Editing a minibinder against YlbF

The target is the cell fate regulator YlbF (YheA/YmcA/DUF963 family) from Carboxydocella.

Target sequence: MSKVIEKARELAFALSECPELKEVREAEIAMNKDPEALEIIAEFQEKQQEFQEAFFAGRELTPEQELVRAAIESKMENNPSIRRYLEAQHQLEKLLQTVNTVIGQALSGDSACGSGGCASCGSTCG

Starting binder sequence: MSRRRRRRELKEQMKRFAERVRKMAKDYGEELEELLDLLESFIENDQFFLAYVTGRRIYRIVSRKNPKRGKLIYWLALSFLFMRAEEQ

Predicted starting complex, target first:
């Protein structure tokens, strides 16, 4: 219908073909073929349910539960399949943030340093 | 059966989660309320990646005042990513 909607459909198609999404899909397939990863994820899901009951009750985790939480996080960080999957999701999220920034700049007009100046170079902002 | 049951349990968990965060949220402002509404909508429509992204934003807001509760919100956001792996 409108030109904006036509370009949105083109953006959706580009997203469906982008390297970031392909990597997410490939990483998911690899993770699903890794029995150790699936075991860690099952442990994570079980403890997530347990920890949510503390959250619903307004309670903090006990020190023992905090140790279990940290141990599971360490297992996920040390498993290459899970790490690949989480990094792929992070890269896809970064792409979407960039798309949102481009859209937001169009709606508000200008960036602070112009169209690709100091902010994209980084040093003056940080 | 188990897949439909898991999705319904997650959605019920999400409603309880949202109620709890809203009780905490009188000091966090309108942004958190909007993010919670988005999160519930994404979960209801099985848009788990967007739910994850939204959950991470909620995590960052809550963690400024309550880092331990922020960790639990981060775990909830991660559970959205792992939903497909669990379903097979």
């Amino acid at each position: 219908m409108s030109k904006v909607i036509e370009k949105a459909r083109e953006l959706a198609f580009a997203l469906s073909e982008c390297p970031e999404l392909k990597e997410v899909r490939e990483a998911e397939i690899a993770m699903n073929k890794d029995p150790e990863a699936l075991e860690i994820i099952a442990e994570f899901q079980e403890k997530q349910q347990e920890f949510q009951e503390a959250f619903f009750a307004g309670r903090e985790l006990t020190p023992e539960q905090e140790l279990v939480r940290a141990a599971i996080e360490s297992k996920m960080e040390n498993n290459p399949s899970i790490r690949r999957y989480l990094e792929a999701q992070h890269q896809l999220e970064k792409l979407l943030q960039t798309v949102n920034t481009v859209i937001g700049q169009a709606l508000s007009g200008d960036s602070a340093c112009g169209s690709g100046g100091c902010a994209s170079c980084g040093s003056t902002c940080g | 059966m188990s897949r439909r049951r898991r999705r319904r349990e997650l959605k019920e968990q999400m409603k309880r989660f949202a109620e709890r965060v809203r009780k905490m949220a009188k000091d966090y402002g309108e942004e958190l309320e909007e993010l919670l509404d988005l999160l519930e909508s994404f979960i209801e429509n099985d848009q788990f990646f967007l739910a994850y992204v939204t959950g991470r934003r909620i995590y960052r807001i809550v963690s400024r005042k309550n880092p331990k509760r922020g960790k639990l919100i981060y775990w909830l956001a991660l559970s959205f990513l792992f939903m497909r792996a669990e379903e097979q």

Every structure and binding outcome here is a computational prediction, and none comes from an experiment.

1. Would the binder edits Phe17→Trp, Trp75→Asp and Leu78→Tyr tighten or loosen the grip on the target? Loosen it, by prediction, so the starting design stays. Trp75 lies against a broad target patch that includes Phe44, Phe51 and Ile72, and Asp75 trades this for a salt bridge to target Arg69. Tyr78 adds a hydrogen bond to target His90, and Trp17 still meets target Phe55. In this combination, the new polar contacts may not repay the lost packing.

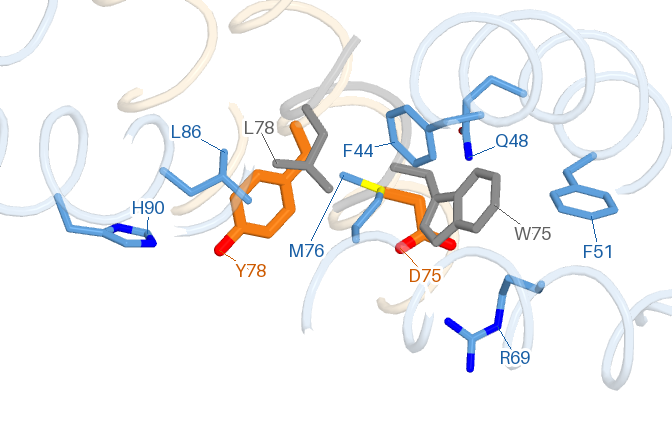
Trp75→Asp and Leu78→Tyr near target Phe44, Arg69 and His90, with old side chains gray, new ones orange and target residues blue. Dashes in these pictures mark polar contacts in a single prediction; a bond that most other predictions lack is treated as absent in the text.

2. Do Phe17→Leu, Leu81→Phe, Arg84→Val and Glu86→Phe weaken the interaction between binder and target? Yes, the predicted interaction is far weaker. Phe86 reaches target Leu38 and Ile41, but Val84 gives up a salt bridge to target Glu28, and position 81 loses its backbone hydrogen bond to target Tyr85. More hydrophobic surface seems not to be enough.

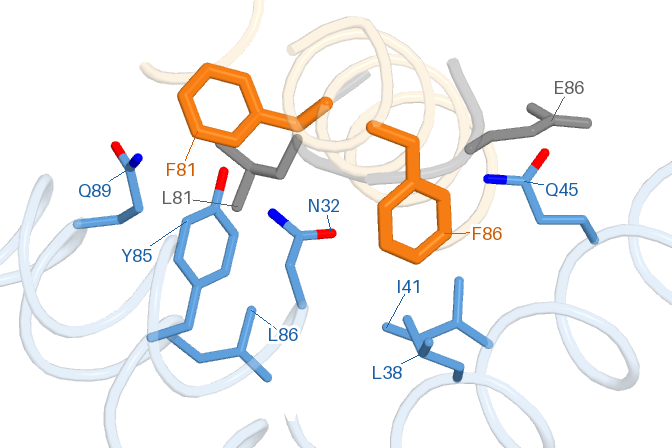
Leu81→Phe and Glu86→Phe beside target Leu38, Ile41, Tyr85 and Gln89.

3. Is this binder improved by Phe17→Ile, Tyr52→His, Leu72→Glu and Phe82→Tyr? It appears not; predicted binding worsens sharply. The candidate cannot be placed reliably on the target, so its contacts are unknown. Leu72 had touched target Phe55 and Leu61, and Phe82 had filled a pocket of target Ile41, Phe44, Met76, Tyr85 and Leu86. A charge or a hydroxyl may suit these greasy sites poorly.

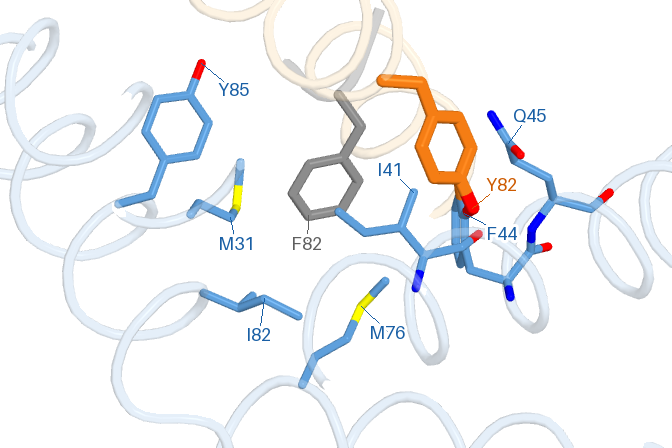
Phe82→Tyr among target Ile41, Phe44, Met76 and Tyr85.

4. Would Arg16→Trp, Val53→Arg, Lys71→Asp and Leu72→Val tighten or loosen the grip? Loosen it, the prediction says. Arg53 and Asp71 form salt bridges to target Glu93 and Arg69, respectively. However, Trp16 loses the bridge to target Glu53, and binder Arg20 and Val21 leave target Phe55, which may outweigh those gains.

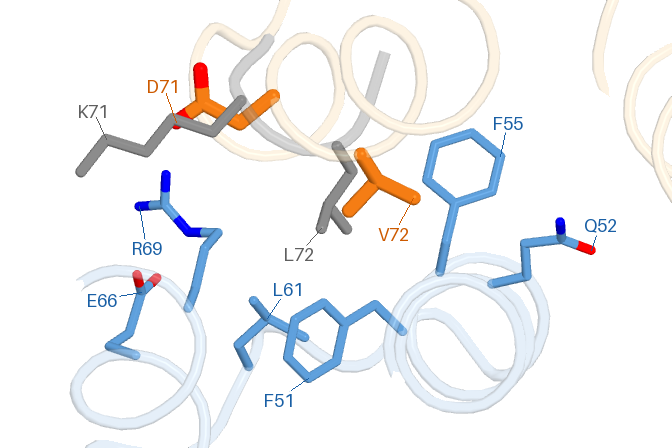
Leu72→Val and Lys71→Asp with target Phe51, Phe55, Leu61 and Arg69.

5. Do Gln13→Leu, Tyr52→Arg, Arg56→Met and Lys71→Arg weaken the interaction? No, the modelled interaction tightens, and all four edits enter the best design so far. Leu13 offers target Phe56 a nonpolar partner, plausibly a better match than glutamine, and binder Arg20 gains a hydrogen bond to the backbone of target Phe55. Met56 rests on target Glu93 in place of a salt bridge, Arg52 has no lasting contact, and Arg71 remains beside the like-charged target Arg69. No single edit can be credited.

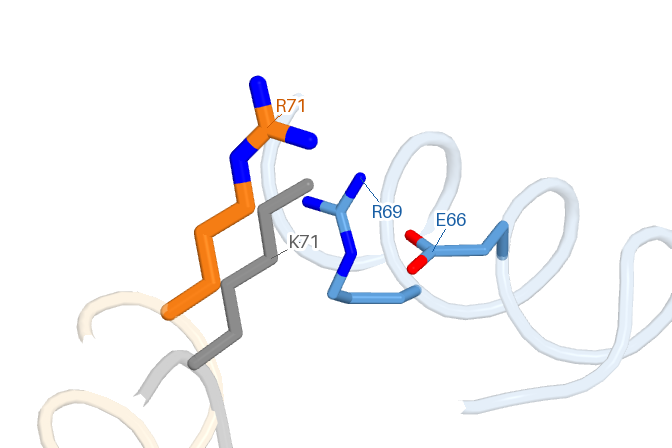
Lys71→Arg next to target Glu66 and Arg69.

6. Is the binder improved by Val53→Trp, Met56→Asn and Arg71→Asn? It appears not; computed binding is much worse. Trp53 spreads from target Glu93 to Gln97 and Asn100, while binder Arg57 loses its contact with that glutamine and Asn56 only grazes target Glu93. Asn71 removes a positive charge near target Arg69, but any benefit seems to be swamped.

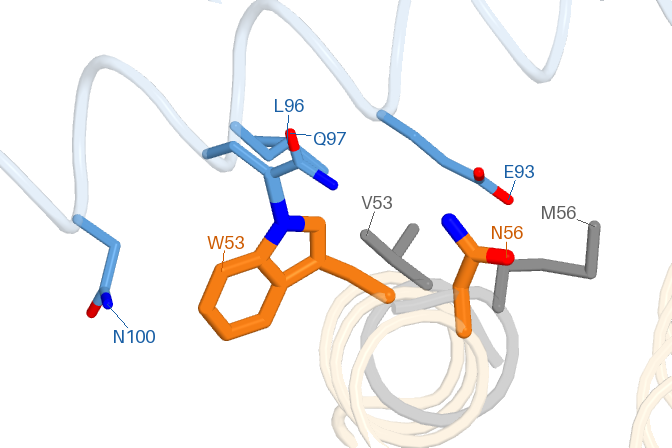
Val53→Trp and Met56→Asn by target Glu93, Gln97 and Asn100.

7. Would Phe17→Tyr, Met24→Lys, Arg60→Leu and Phe82→Tyr tighten or loosen the hold? Loosen it greatly, by prediction, and no dependable complex emerges. Phe17 and Met24 had both touched target Phe55, and Arg60 had bonded to target His90 and Glu93, as a leucine side chain cannot. Tyr82 again comes with other edits, so its share is uncertain.

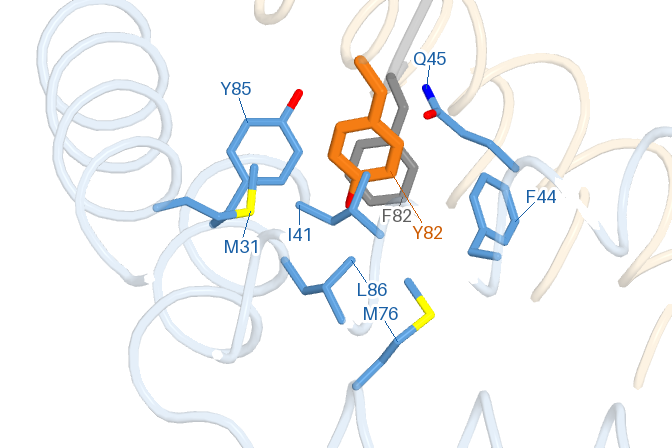
Phe82→Tyr with target Phe44, Met76, Tyr85 and Leu86.

8. Do Lys68→Ala, Trp75→Val and Ser79→Asn weaken the interaction? Yes, they are predicted to weaken it severely. Ala68 loses the salt bridge to target Glu60. Val75 still touches target Phe44, Phe51 and Arg69 but lacks tryptophan's reach and its hydrogen bond to target Glu73. Asn79 adds contact with target Phe44, apparently too little to compensate.

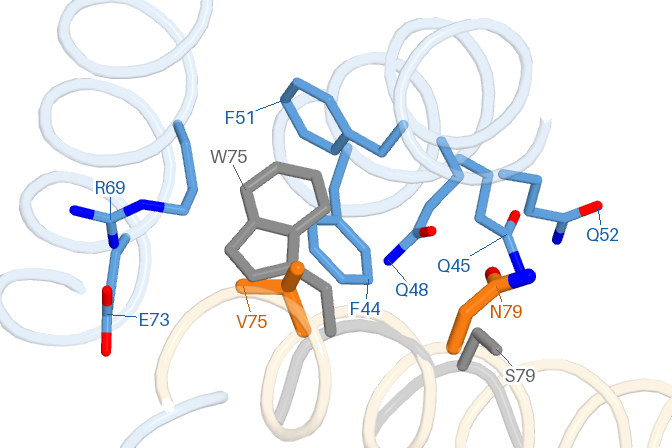
Trp75→Val and Ser79→Asn near target Phe44, Gln48, Phe51 and Glu73.

9. Is the binder improved by Leu13→Tyr, Arg71→Tyr and Tyr74→Trp? It appears not; expected binding falls steeply. Tyr13 hydrogen-bonds to target Gln48 and Gln52, Tyr71 reaches target Leu61, and Trp74 meets target Glu73. Although binder Phe49 shifts off target Leu96, the changes are mostly gains and do not explain the fall.

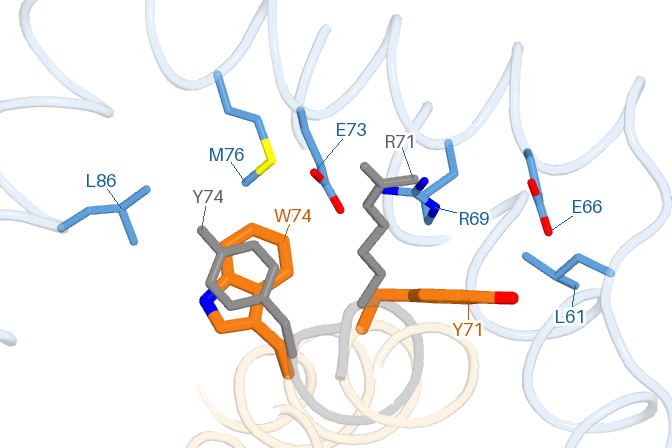
Arg71→Tyr and Tyr74→Trp alongside target Leu61, Arg69 and Glu73.

10. Would Arg57→Asn, Ile73→Phe, Trp75→Gln and Arg84→Lys tighten or loosen the grip? The predicted grip is far looser, with no trustworthy bound arrangement. The old side chains had met target Gln97, Phe55, the patch around Phe44, and Glu28, respectively. With so much of the interface altered, the cause remains open.

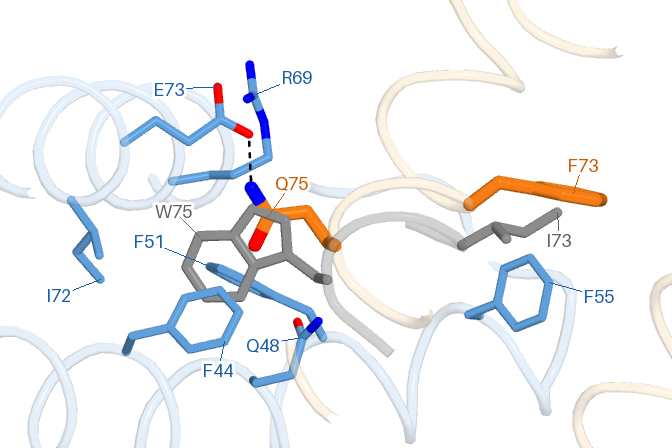
Trp75→Gln and Ile73→Phe with target Phe44, Phe51, Phe55 and Arg69.

11. Do Phe17→Ile, Lys68→Leu and Phe82→Glu weaken the interaction? Yes, the computed interaction is much weaker, and the binder's placement is uncertain. Glu82 would put a charge in the hydrophobic pocket around target Phe44 and Met76, which is probably costly. Leu68 also cannot keep the salt bridge to target Glu60.

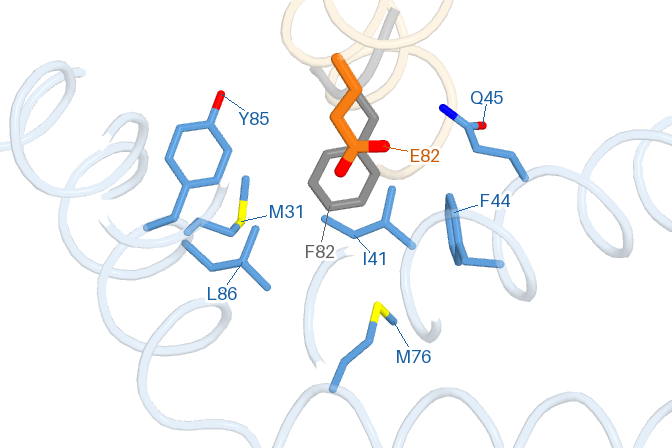
Phe82→Glu, overlaid on the earlier design's pose, among target Ile41, Phe44, Met76 and Tyr85.

12. Is the binder improved by Arg16→Val, Met24→Leu and Met56→Leu? It appears not; predicted binding is far worse. Val16 and Leu24 keep their respective contacts with target Phe56 and Phe55, while Leu56 scarcely reaches target Glu93. Binder Arg20 loses its hydrogen bond to the target backbone, and binder Arg57 leaves target Gln97. These modest shifts hardly explain so large a drop.

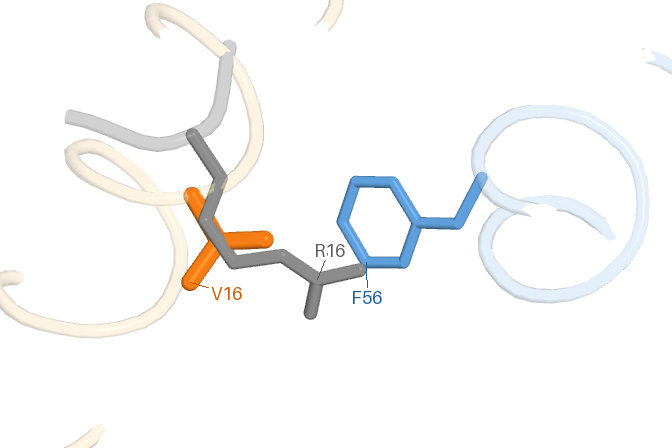
Arg16→Val beside target Phe56.

13. Would Val53→Leu, Trp75→Asp, Leu76→Ile and Leu81→Arg tighten or loosen the hold? Loosen it a great deal, as modelled. Asp75 pairs with target Arg69 but covers less than tryptophan, Ile76 loses target Gln48, and Arg81 brings a charge beside target Gln89 without forming a salt bridge. Leu53 moves onto target Leu96 as binder Phe49 leaves it, perhaps through crowding.

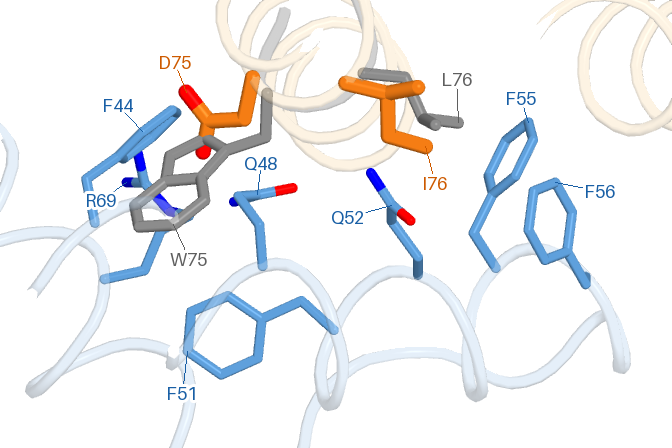
Trp75→Asp and Leu76→Ile near target Phe44, Gln48, Phe55 and Arg69.

14. Do Arg57→Gln, Trp75→Val, Ser79→Asn and Arg84→Ile weaken the interaction? No, the predicted interaction is essentially unaffected, and the edits are not kept. Salt bridges to target Glu28 and Glu60 disappear, while binder Leu72 and Leu76 close onto target Phe51, possibly making up for the smaller Val75. Candidate 8 shares Val75 and Asn79, so the accompanying edits appear to matter greatly.

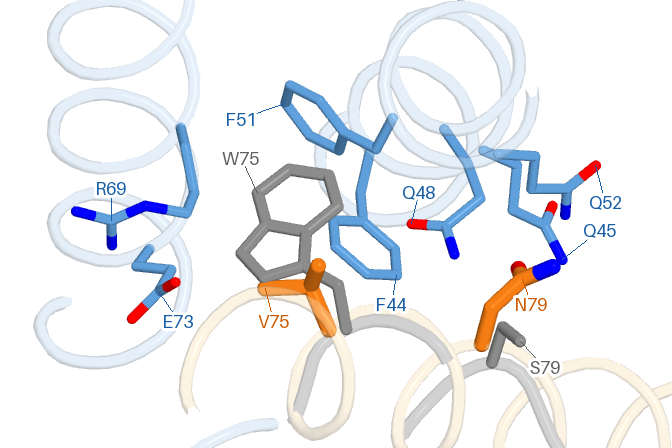
Trp75→Val and Ser79→Asn with target Phe44, Gln48, Phe51 and Arg69.

15. Is the binder improved by Leu36→Val, Ser63→Arg and Lys68→Ala? It appears so; predicted binding strengthens, and all three edits join the best design so far. Ala68 rests against target Glu60 where lysine made a salt bridge, and binder Leu72 gains target Ala54. Positions 36 and 63 have no stable target contact before or after, so the contacts leave the gain largely unexplained.

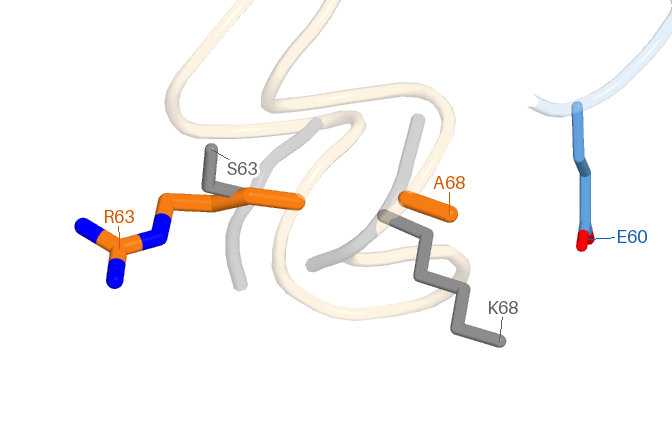
Lys68→Ala and Ser63→Arg, shown with target Glu60.

16. Would Met56→Phe, Arg60→Pro and Phe82→Ser tighten or loosen the grip? Loosen it sharply, by computation. Ser82 hydrogen-bonds to target Gln45 but vacates the hydrophobic pocket. Pro60 loses the bonds to target His90 and Glu93 and may distort the binder's third helix. Phe56 settles against target Glu93, seemingly a poor exchange.

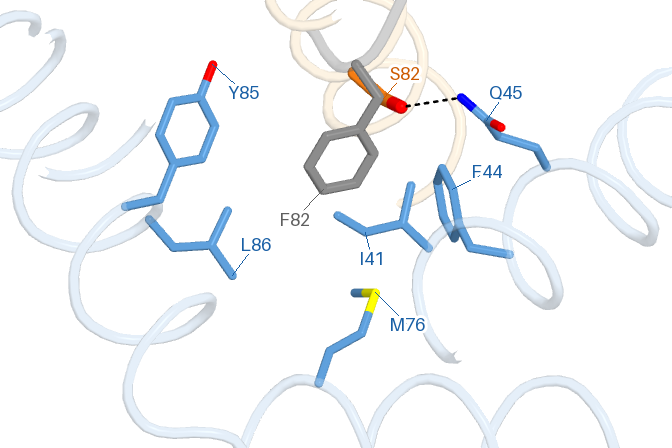
Phe82→Ser among target Phe44, Gln45, Met76 and Tyr85.

17. Do Arg57→Val, Ser79→Asp and Leu81→Met weaken the interaction? Yes, the modelled interaction is far weaker. Asp79 gains a hydrogen bond to target Gln48 but sets a charge against target Phe44, and Met81 loses target Tyr85. Either could be costly, whereas position 57 only brushes the target before and after.

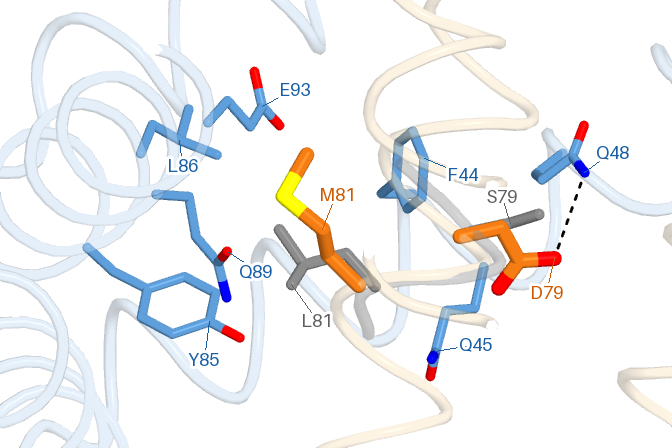
Ser79→Asp and Leu81→Met by target Phe44, Gln48, Tyr85 and Gln89.

18. Is the binder improved by Arg20→Trp, Val21→Thr, Leu81→Ala and Phe82→Met? It appears not; expected binding is much poorer. Trp20 keeps target Phe55 and Phe56, but Ala81 loses target Gln89, and Met82 no longer reaches target Met76 or Leu86. Even a hydrophobic replacement seems to fill that pocket less well than phenylalanine.

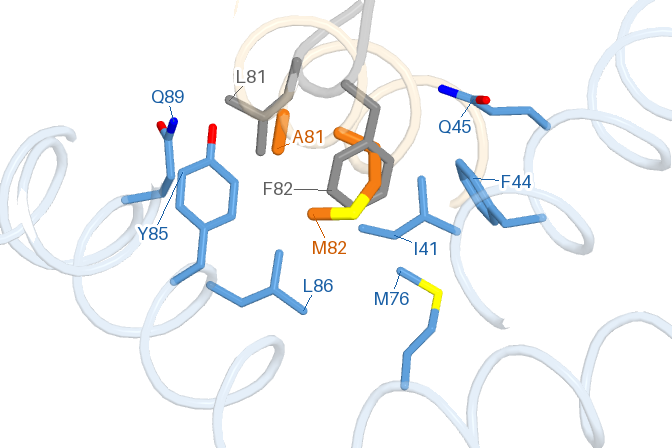
Phe82→Met and Leu81→Ala with target Met76, Tyr85, Leu86 and Gln89.

19. Would Leu72→Gln, Trp75→Asp and Ser79→Asn tighten or loosen the grip? Tighten it, by prediction, and all three edits are kept. Gln72 stays on target Phe55 and hydrogen-bonds to the backbone of target Arg59. Asp75 pairs with target Arg69, Asn79 hydrogen-bonds to target Gln45, and both touch target Phe44. Binder Arg52 takes over from Arg60 in pairing with target Glu93. Since Asp75 also appears in candidates 1 and 13, giving up tryptophan may pay only with suitable neighbours.

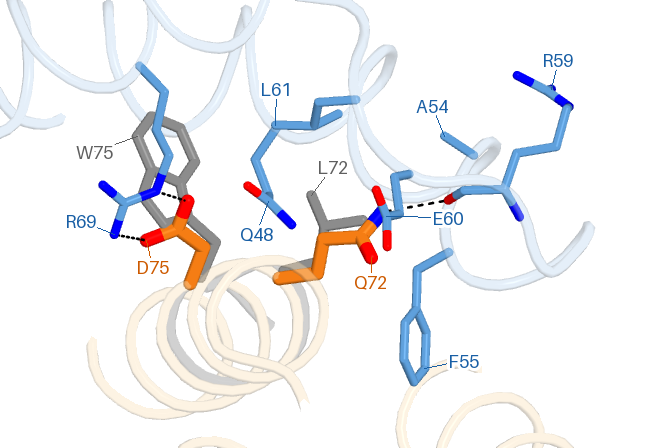
Trp75→Asp and Leu72→Gln near target Phe55, Arg59 and Arg69.

Candidate 19 is the best design overall and is predicted to bind far better than the start. It combines the edits of candidates 5, 15 and 19.

Final binder sequence: MSRRRRRRELKELMKRFAERVRKMAKDYGEELEELVDLLESFIENDQFFLARVTGMRIYRIVRRKNPARGRQIYDLALNFLFMRAEEQ

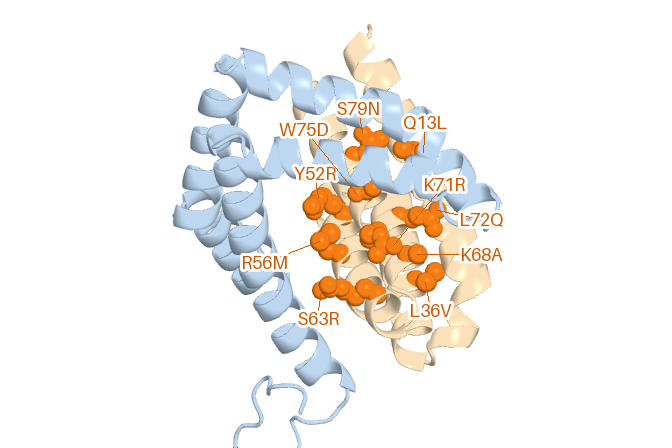
The whole final complex, with the target pale blue, the binder pale orange and side chains that differ from the start as orange spheres.

What does this target want from a binder? The predictions favor hydrophobic anchors bordered by well-placed polar groups, though every edit comes in a group, so preferences at single positions are inferences. The binder's fourth helix carries most of the interface. Its Phe82 fills the pocket of target Ile41, Phe44, Met76, Tyr85 and Leu86, flanked by binder Leu78 and Leu81. Target Phe55 and Phe56 form another anchor, covered by the binder's nonpolar Leu13, Phe17, Ile73 and Leu76 and the long side chains of its Arg16, Arg20 and Arg69. On the third helix, binder Phe49 lies against target Leu92 and Leu96, and the compact Val53 against target Glu93.

Around these anchors, the predictions favor binder Gln72, Asp75 and Asn79 as a set, with the amides making hydrogen bonds and the acid facing target Arg69. Binder arginines 16, 52 and 71 pair with target Glu53, Glu93 and Glu66, respectively.

The predictions argue against replacing binder Phe82 or Leu81, since every candidate that does so fares far worse. Those that change binder Phe17, Val53 or Met56 also lose ground. Extra aromatic bulk or a new salt bridge is no reliable gain in predicted binding, especially when existing packing is disturbed.